Interviewer: The target is an FAD-binding FR-type domain-containing protein from Bacillota, possibly just one domain of it. Its sequence is: MYKIMKAEKLADKIFLMDVHAPRVASHCEPGQFVIVKMDEKGERIPLTICDYDREAGTITIVVQEVGASTTKMGTLKEGDYFRDFTGPLGCASEFVHEDLETLKNKKCCL

The starting design is a helical minibinder of 81 residues: SFEEGILLAIIQRMLFIIFQLKKRAMKGKISIKEARRIFRKELKKAVDKMRQYPGLRPVIREFKRIFEKVFNYFIRQVEAQ

The two are predicted to dock like this:
């Protein structure tokens, strides 16, 4: 069980959540993702890790409501739970490291 | 559907980029103006990719509007420090 510590609407059909997932927060790197499941019958949804706090043990996700599952996810509130919050998944991106060096050495966008 | 998967990947990449720009700006590694310039270029790249998929073209305007708001939300945190 993965508690929603913060839920905030950023705009119509866009929401932000901080989710308590200390093992994910302690191991994740930028560019990795989680697969979430709201309940036993919910579909598995891949979501990029947008921010984290290793001390608080929280992962920040930002989700656009584009389908039935993400719309249902947007109805969850602070104090609700995800059934599964699996991660970190994927590789720590060369994009993260390469783009940081690009920003230092070039004026062009990523 | 396939196009929904493409849209999700584009959304996830934009969120990742915004997070990185916020982190760099929080640390003073780039200015807010520089972060906005990079965001604008990455947003254009995402839109150009969406145009390659006819099913995504109708949502381009809303996509741009939404990500402007998301970017401004995270940049306000930089301004508040």
């Amino acid at each position: 069980m993965y508690k929603i510590m913060k839920a905030e609407k950023l705009a119509d059909k866009i929401f932000l959540m901080d989710v308590h997932a200390p093992r994910v927060a302690s191991h994740c790197e930028p560019g990795q993702f989680v697969i979430v499941k709201m309940d036993e019958k919910g579909e598995r949804i891949p979501l990029t890790i947008c921010d984290y706090d290793r001390e608080a043990g929280t992962i920040t996700i930002v989700v656009q409501e584009v389908g039935a599952s993400t719309t249902k996810m947007g109805t969850l509130k602070e104090g609700d739970y995800f059934r599964d919050f699996t991660g970190p998944l994927g590789c720590a991106s060369e994009f993260v490291h390469e783009d940081l060096e690009t920003l230092k050495n070039k004026k062009c966008c990523l | 559907s396939f196009e929904e998967g493409i849209l999700l990947a584009i959304i996830q990449r934009m969120l990742f980029i915004i997070f990185q720009l916020k982190k760099r700006a929080m640390k003073g590694k780039i200015s807010i103006k520089e972060a906005r310039r990079i965001f604008r270029k990455e947003l254009k790249k995402a839109v150009d990719k969406m145009r390659q998929y006819p099913g995504l073209r109708p949502v381009i305007r809303e996509f741009k509007r939404i990500f402007e708001k998301v970017f401004n939300y995270f940049i306000r945190q930089v301004e508040a420090q």

What is the site like?

Designer: It consists mostly of strands and neighbouring loops. The structures are computed, and every effect on binding I describe comes from a calculation on the interface rather than a measurement.

Interviewer: The first trial changes the binder from L to G at position 8, in helix 1, and K to T at position 45, in helix 2. What happens?

Designer: It ranks about the same, so the starting design stays. Neither version can be placed reliably on the target, leaving no contacts to compare.

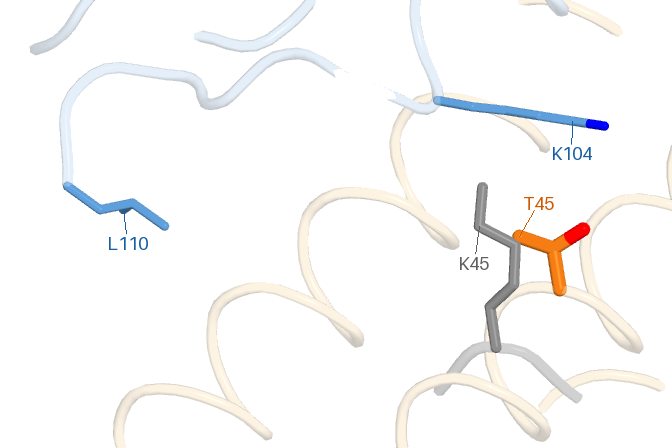
K to T at position 45, with the old side chain gray, the new one orange, and target K104 and L110 blue. Here and below, any dashes link polar atoms that lie close in one sampled model; the description keeps to bonds found in a majority of the models.

Interviewer: What about F to Y at position 19, in helix 1, with I to A at position 38, in helix 2?

Designer: The prediction is level, and neither is kept. Y19 lies against target C50, D51 and T60, while A38 makes no lasting contact. One substitution could be masking the other.

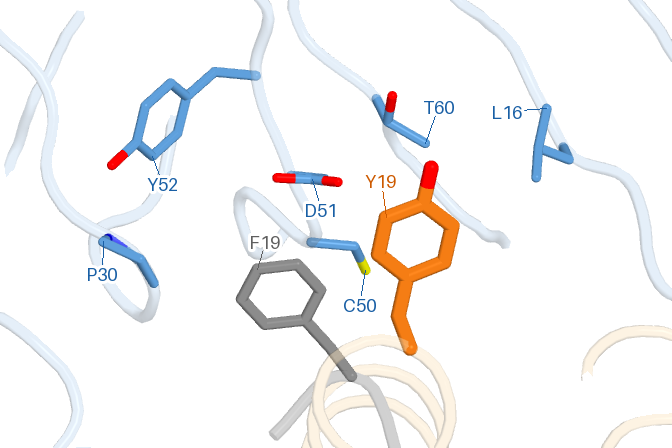
F to Y at position 19, with target L16, C50, D51 and T60.

Interviewer: And I to Y at position 38, alone?

Designer: The ranking hardly moves, so the start remains the best design so far. Y38 meets target F95, but that contact brings no clear advantage.

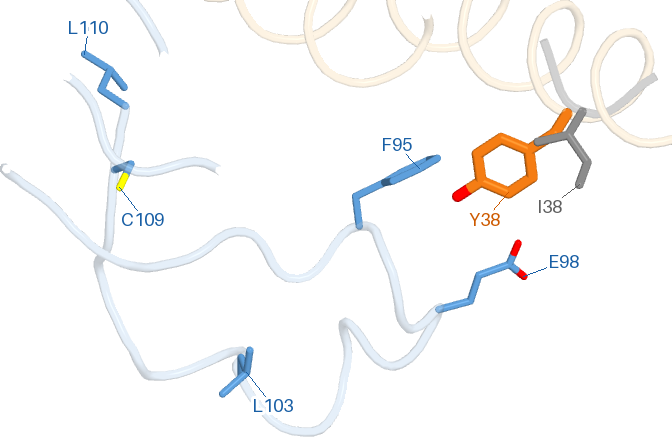
I to Y at position 38, with target F95, E98 and L103.

Interviewer: Next is L to F at position 8, with I to S at position 66, in helix 3.

Designer: This comes out ahead in the prediction, and both carry forward. Where the placement was uncertain, F8 now rests on target P46 and S66 grazes target I14. The ring may help seat helix 1, though the credit can't be divided between the two.

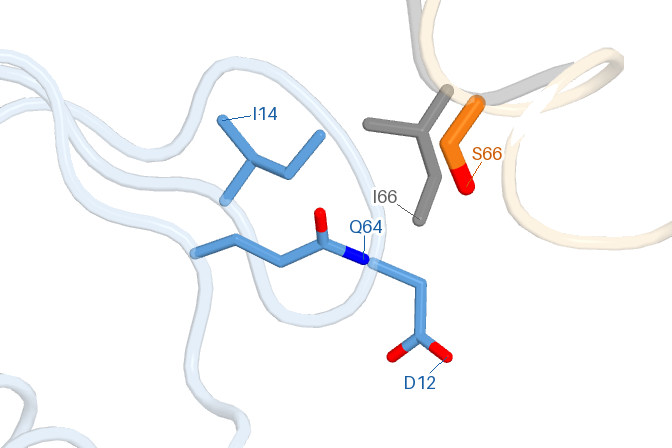
I to S at position 66, with target D12, I14 and Q64.

Interviewer: How about L to V at position 15, in helix 1, and E to A at position 42, in helix 2?

Designer: The modelled interaction is essentially unchanged, and both are dropped. V15 keeps leucine's contact with target V62 and adds target C50, while position 42 has no consistent partner either way.

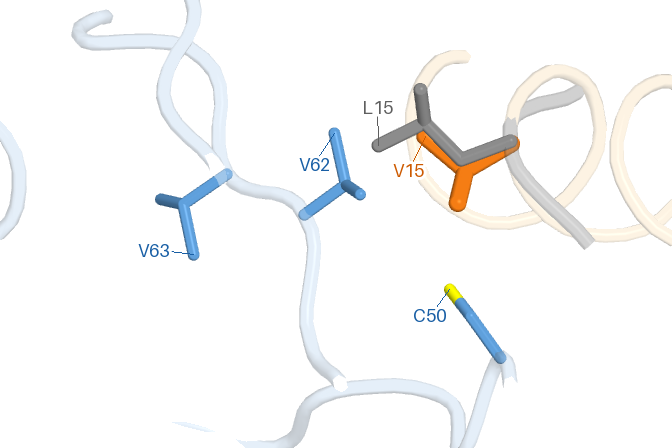
L to V at position 15, with target C50, V62 and V63.

Interviewer: What does F to Y at position 19 do by itself?

Designer: It ranks far better and joins the best design so far. F19 already touches target C50 and D51. Tyrosine keeps those, reaches target L16 and T60, and hydrogen bonds to D51. The binder also shifts, bringing its F8, L15 and F16 against target V66, V63 and C50, respectively. A ring tipped with a hydroxyl seems to suit this patch because it can cover the strands and partner an acidic side chain. Its earlier level result may reflect the accompanying alanine or the different residues at 8 and 66.

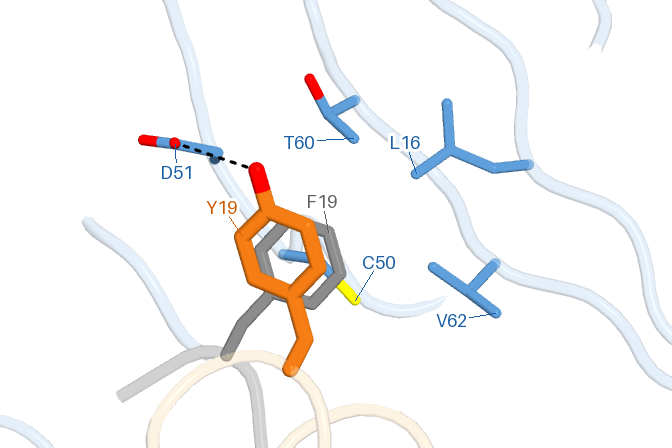
F to Y at position 19, with target L16, C50, D51, T60 and V62.

Interviewer: Then F to Q at position 16, in helix 1, with Y to F at position 73, in helix 3?

Designer: The modelled interaction gets much weaker, so neither stays. F16 nestles among target P30, G31, T48, C50, S93 and V96, whereas Q16 offers only a hydrogen bond to the G31 backbone. F73 keeps target L10 and adds target L16, but lacks the hydroxyl that bonded to target E8. The binder moves too, and either loss could be responsible.

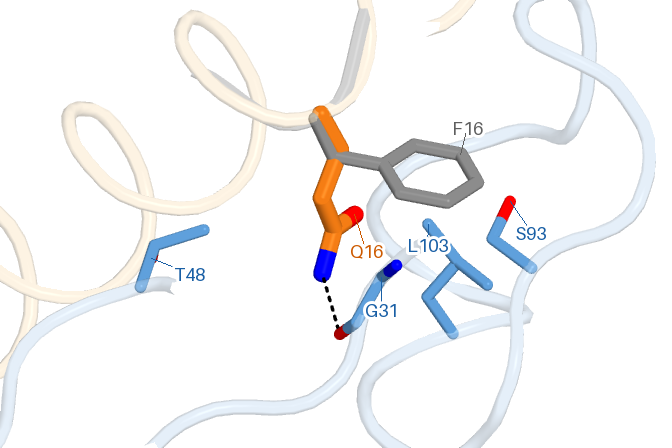
F to Q at position 16, the old binder laid onto the new pose, with target G31, T48 and S93.

Interviewer: Within helix 1, what of I to V at position 17 and Q to Y at position 20?

Designer: That pair falls far behind in the prediction and is discarded. The shorter V17 loses target F95. Q20 hydrogen bonds to the backbone of target C50 and lies against F95 and V96, but Y20 merely brushes V96. As the binder shifts, its Q12 and Y19 lose their bonds to target V62 and D51. The ring may be too bulky for the space glutamine fills, though valine could share the blame.

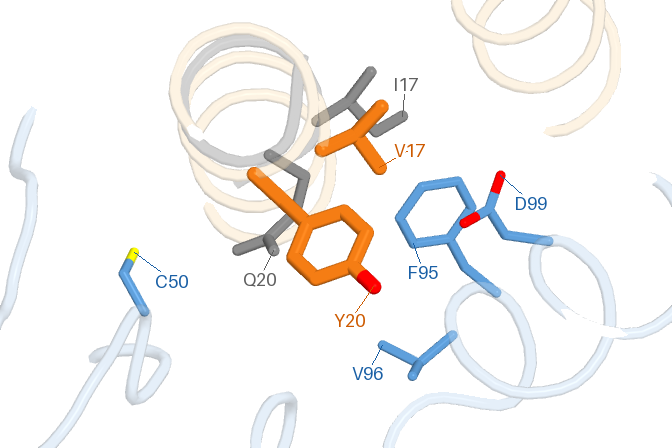
Q to Y at position 20 and I to V at position 17, with target C50, F95 and V96.

Interviewer: In the same helix, how do F to V at position 16 and R to F at position 24 fare?

Designer: They rank far worse, and the best design so far stands. V16 trades the ring's broad contacts for target F95 alone. F24 gives up arginine's hydrogen bonds to the backbone of target F95 and V96 and only skims E98. Both trials that remove F16 displace the binder, which suggests an anchoring role, although neither isolates it.

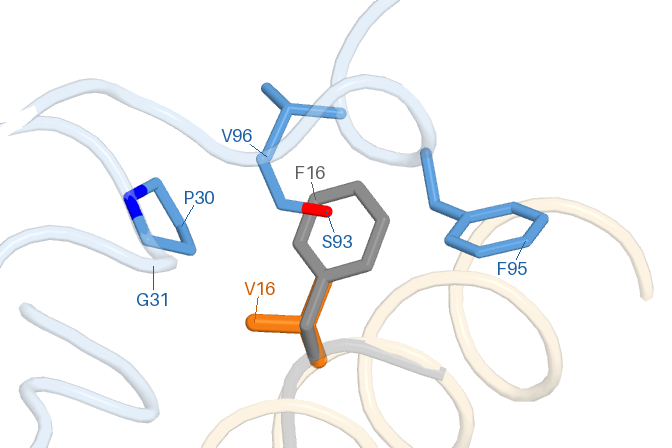
F to V at position 16, the old binder laid onto the new pose, with target P30, G31 and F95.

Interviewer: What about K to E at position 69, in helix 3?

Designer: The modelled interaction gets much stronger, and the substitution is kept. K69 has no stable partner, while E69 sits against target A11 and hydrogen bonds to the backbone of target D12. Binder Q77 also gains a bond to target E8. Glutamate beside an aspartate sounds unfavorable, but a carboxylate can accept a bond from a backbone NH, which lysine's side chain cannot. That may help settle helix 3.

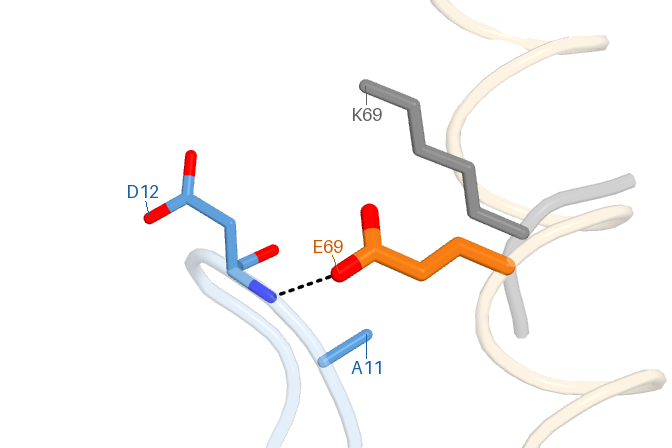
K to E at position 69, with target A11 and D12.

Interviewer: And E to W at position 69?

Designer: It comes out far behind in the prediction, so E69 stays. Tryptophan still touches target A11, but the bond to target D12 disappears, as does the one from binder Q77 to target E8. Bulk apparently can't replace the polar contacts at this loop.

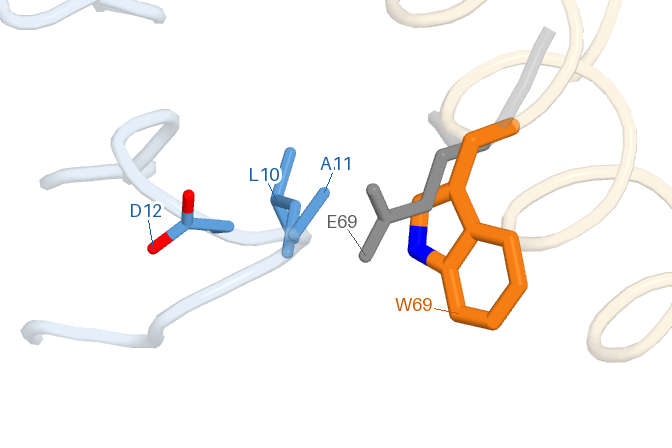
E to W at position 69, with target L10, A11 and D12.

Interviewer: Back in helix 1, what happens with I to Y at position 11 and R to M at position 24?

Designer: The design ranks worse and is set aside. Y11 retains isoleucine's contact with target Q64 and adds V66. M24 loses arginine's backbone bond to target F95 and just reaches E98. Elsewhere, binder E69 and Q77 lose their hydrogen bonds, F8 leaves target P46, and binder E62 nears the like charge of target D12. These scattered costs may outweigh the added packing.

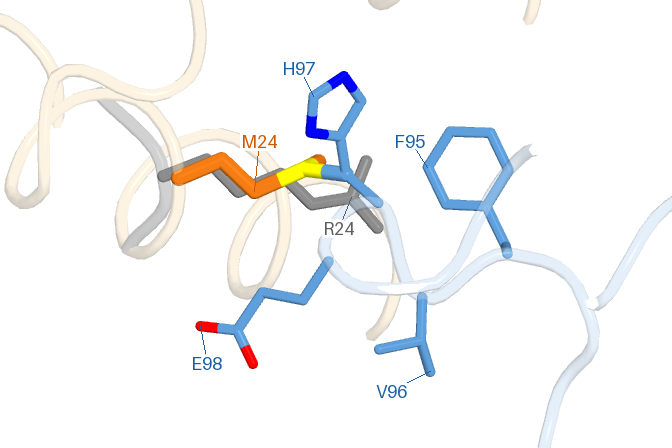
R to M at position 24, with target F95, V96, H97 and E98.

Interviewer: Suppose R to M at position 24 comes with F to K at position 67, in helix 3.

Designer: That combination ranks better and becomes the best design so far. F67 scarcely reaches target Q64, whereas K67 hydrogen bonds to it, plausibly because a flexible donor suits an amide. M24 again gives up the backbone bond, only grazing target F95. Binder L15 gains target I14, and F16 loses target V96. Lysine looks the likelier contributor, but neither substitution appears alone.

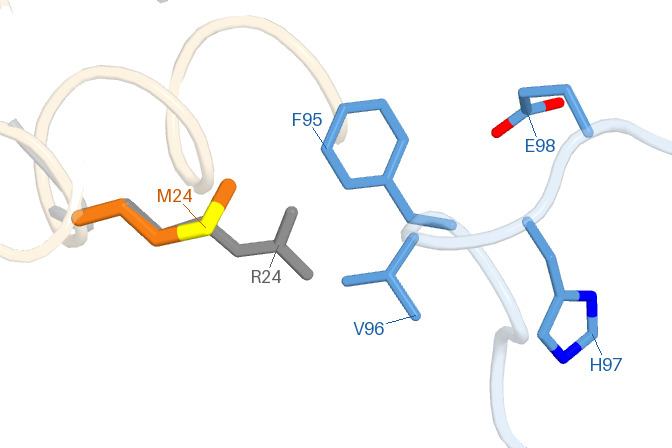
R to M at position 24, with target F95 through E98.

Interviewer: What does K to F at position 45 do?

Designer: It ties in the prediction, and K45 remains. Neither side chain engages the target steadily, and losing the contact between binder E42 and target F95 has little apparent effect.

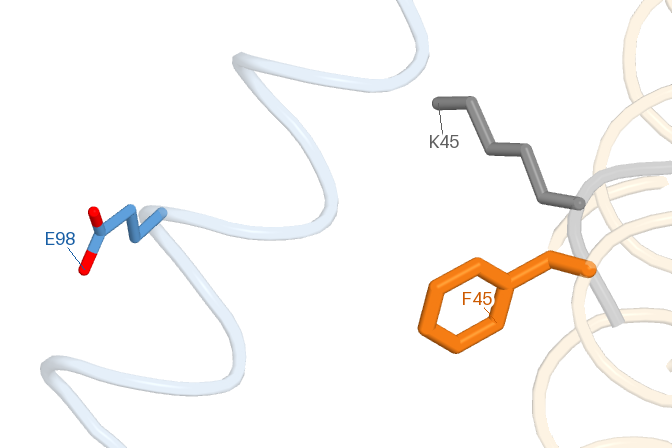
K to F at position 45, with target E98.

Interviewer: How about S to T at position 66?

Designer: The modelled interaction holds about steady, so serine stays. Both small side chains lightly touch target I14 and Q64. Binder F16 regains target V96 without evident benefit.

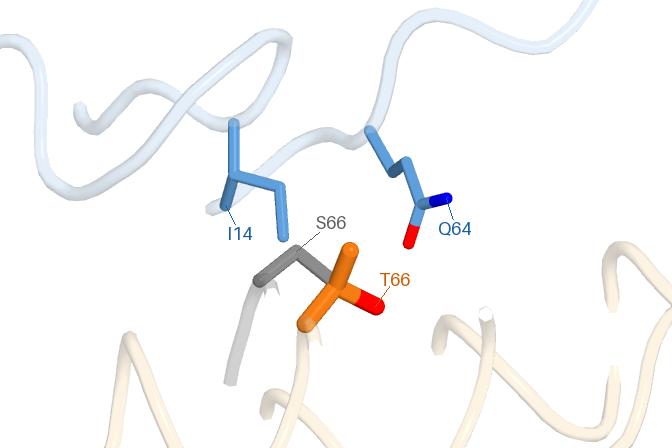
S to T at position 66, with target I14 and Q64.

Interviewer: And S to H at position 66?

Designer: Here the modelled interaction gets weaker, and serine is retained. Histidine presses more fully on target I14, but binder V70 loses target L10 and E42 loses target F95, despite new contacts for binder F8 and I38. The larger ring may disturb how the helices sit.

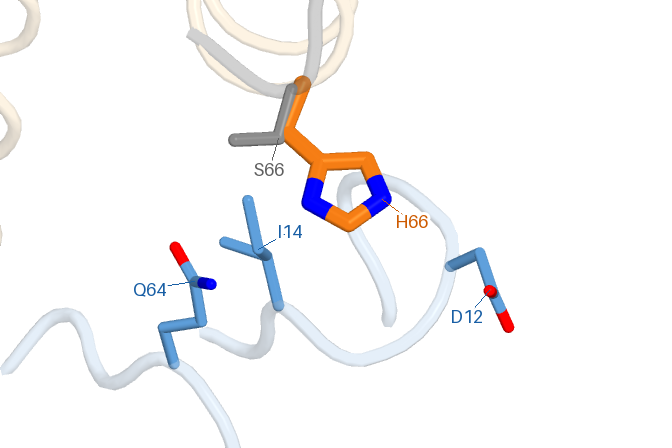
S to H at position 66, with target D12, I14 and Q64.

Interviewer: Which design is best overall?

Designer: The one carrying F8, Y19, M24, S66, K67 and E69. It ranks far better than the start and has a confidently predicted interface. Its sequence is: SFEEGILFAIIQRMLFIIYQLKKMAMKGKISIKEARRIFRKELKKAVDKMRQYPGLRPVIREFKRSKEEVFNYFIRQVEAQ

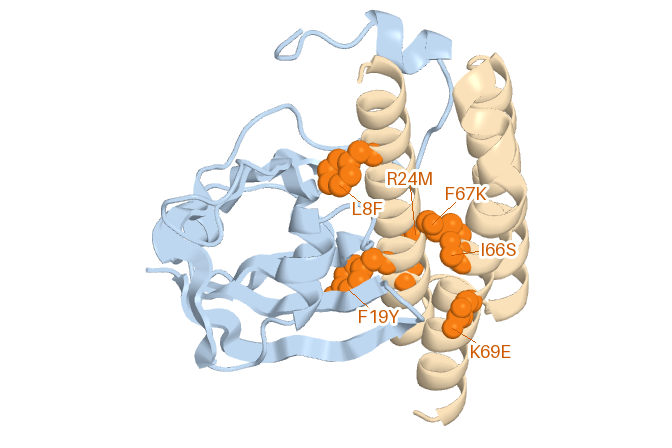
The final complex, with the target pale blue, the binder pale orange, and side chains that differ from the start as orange spheres.

Interviewer: So what does this target want from a binder?

Designer: The predictions favor a helix 1 that combines hydrophobic packing with well-placed hydrogen bonds. Aromatic F8 covers target I45, P46 and V66, F16 fills the patch around target P30, T48 and C50, and Y19 offers its hydroxyl to target D51. Binder Q12 and Q20 bond to the strand backbones, K23 forms a salt bridge with target D51, and nonpolar I17, L21 and I38 gather around target F95.

On helix 3, they favor glutamate at 69, which rests on target A11, though its bond to D12 isn't evident in the final model. Binder K67 bonds to target Q64, Y73 and Q77 bond to target E8, and V70 and F74 cover target L10. A small residue suits position 66.

The clearest single gains are tyrosine at 19 and glutamate at 69. The predictions argue against tryptophan at 69 and histidine at 66 and, less certainly because those substitutions come in pairs, against tyrosine at 11 or replacing binder F16, I17, Q20 or Y73.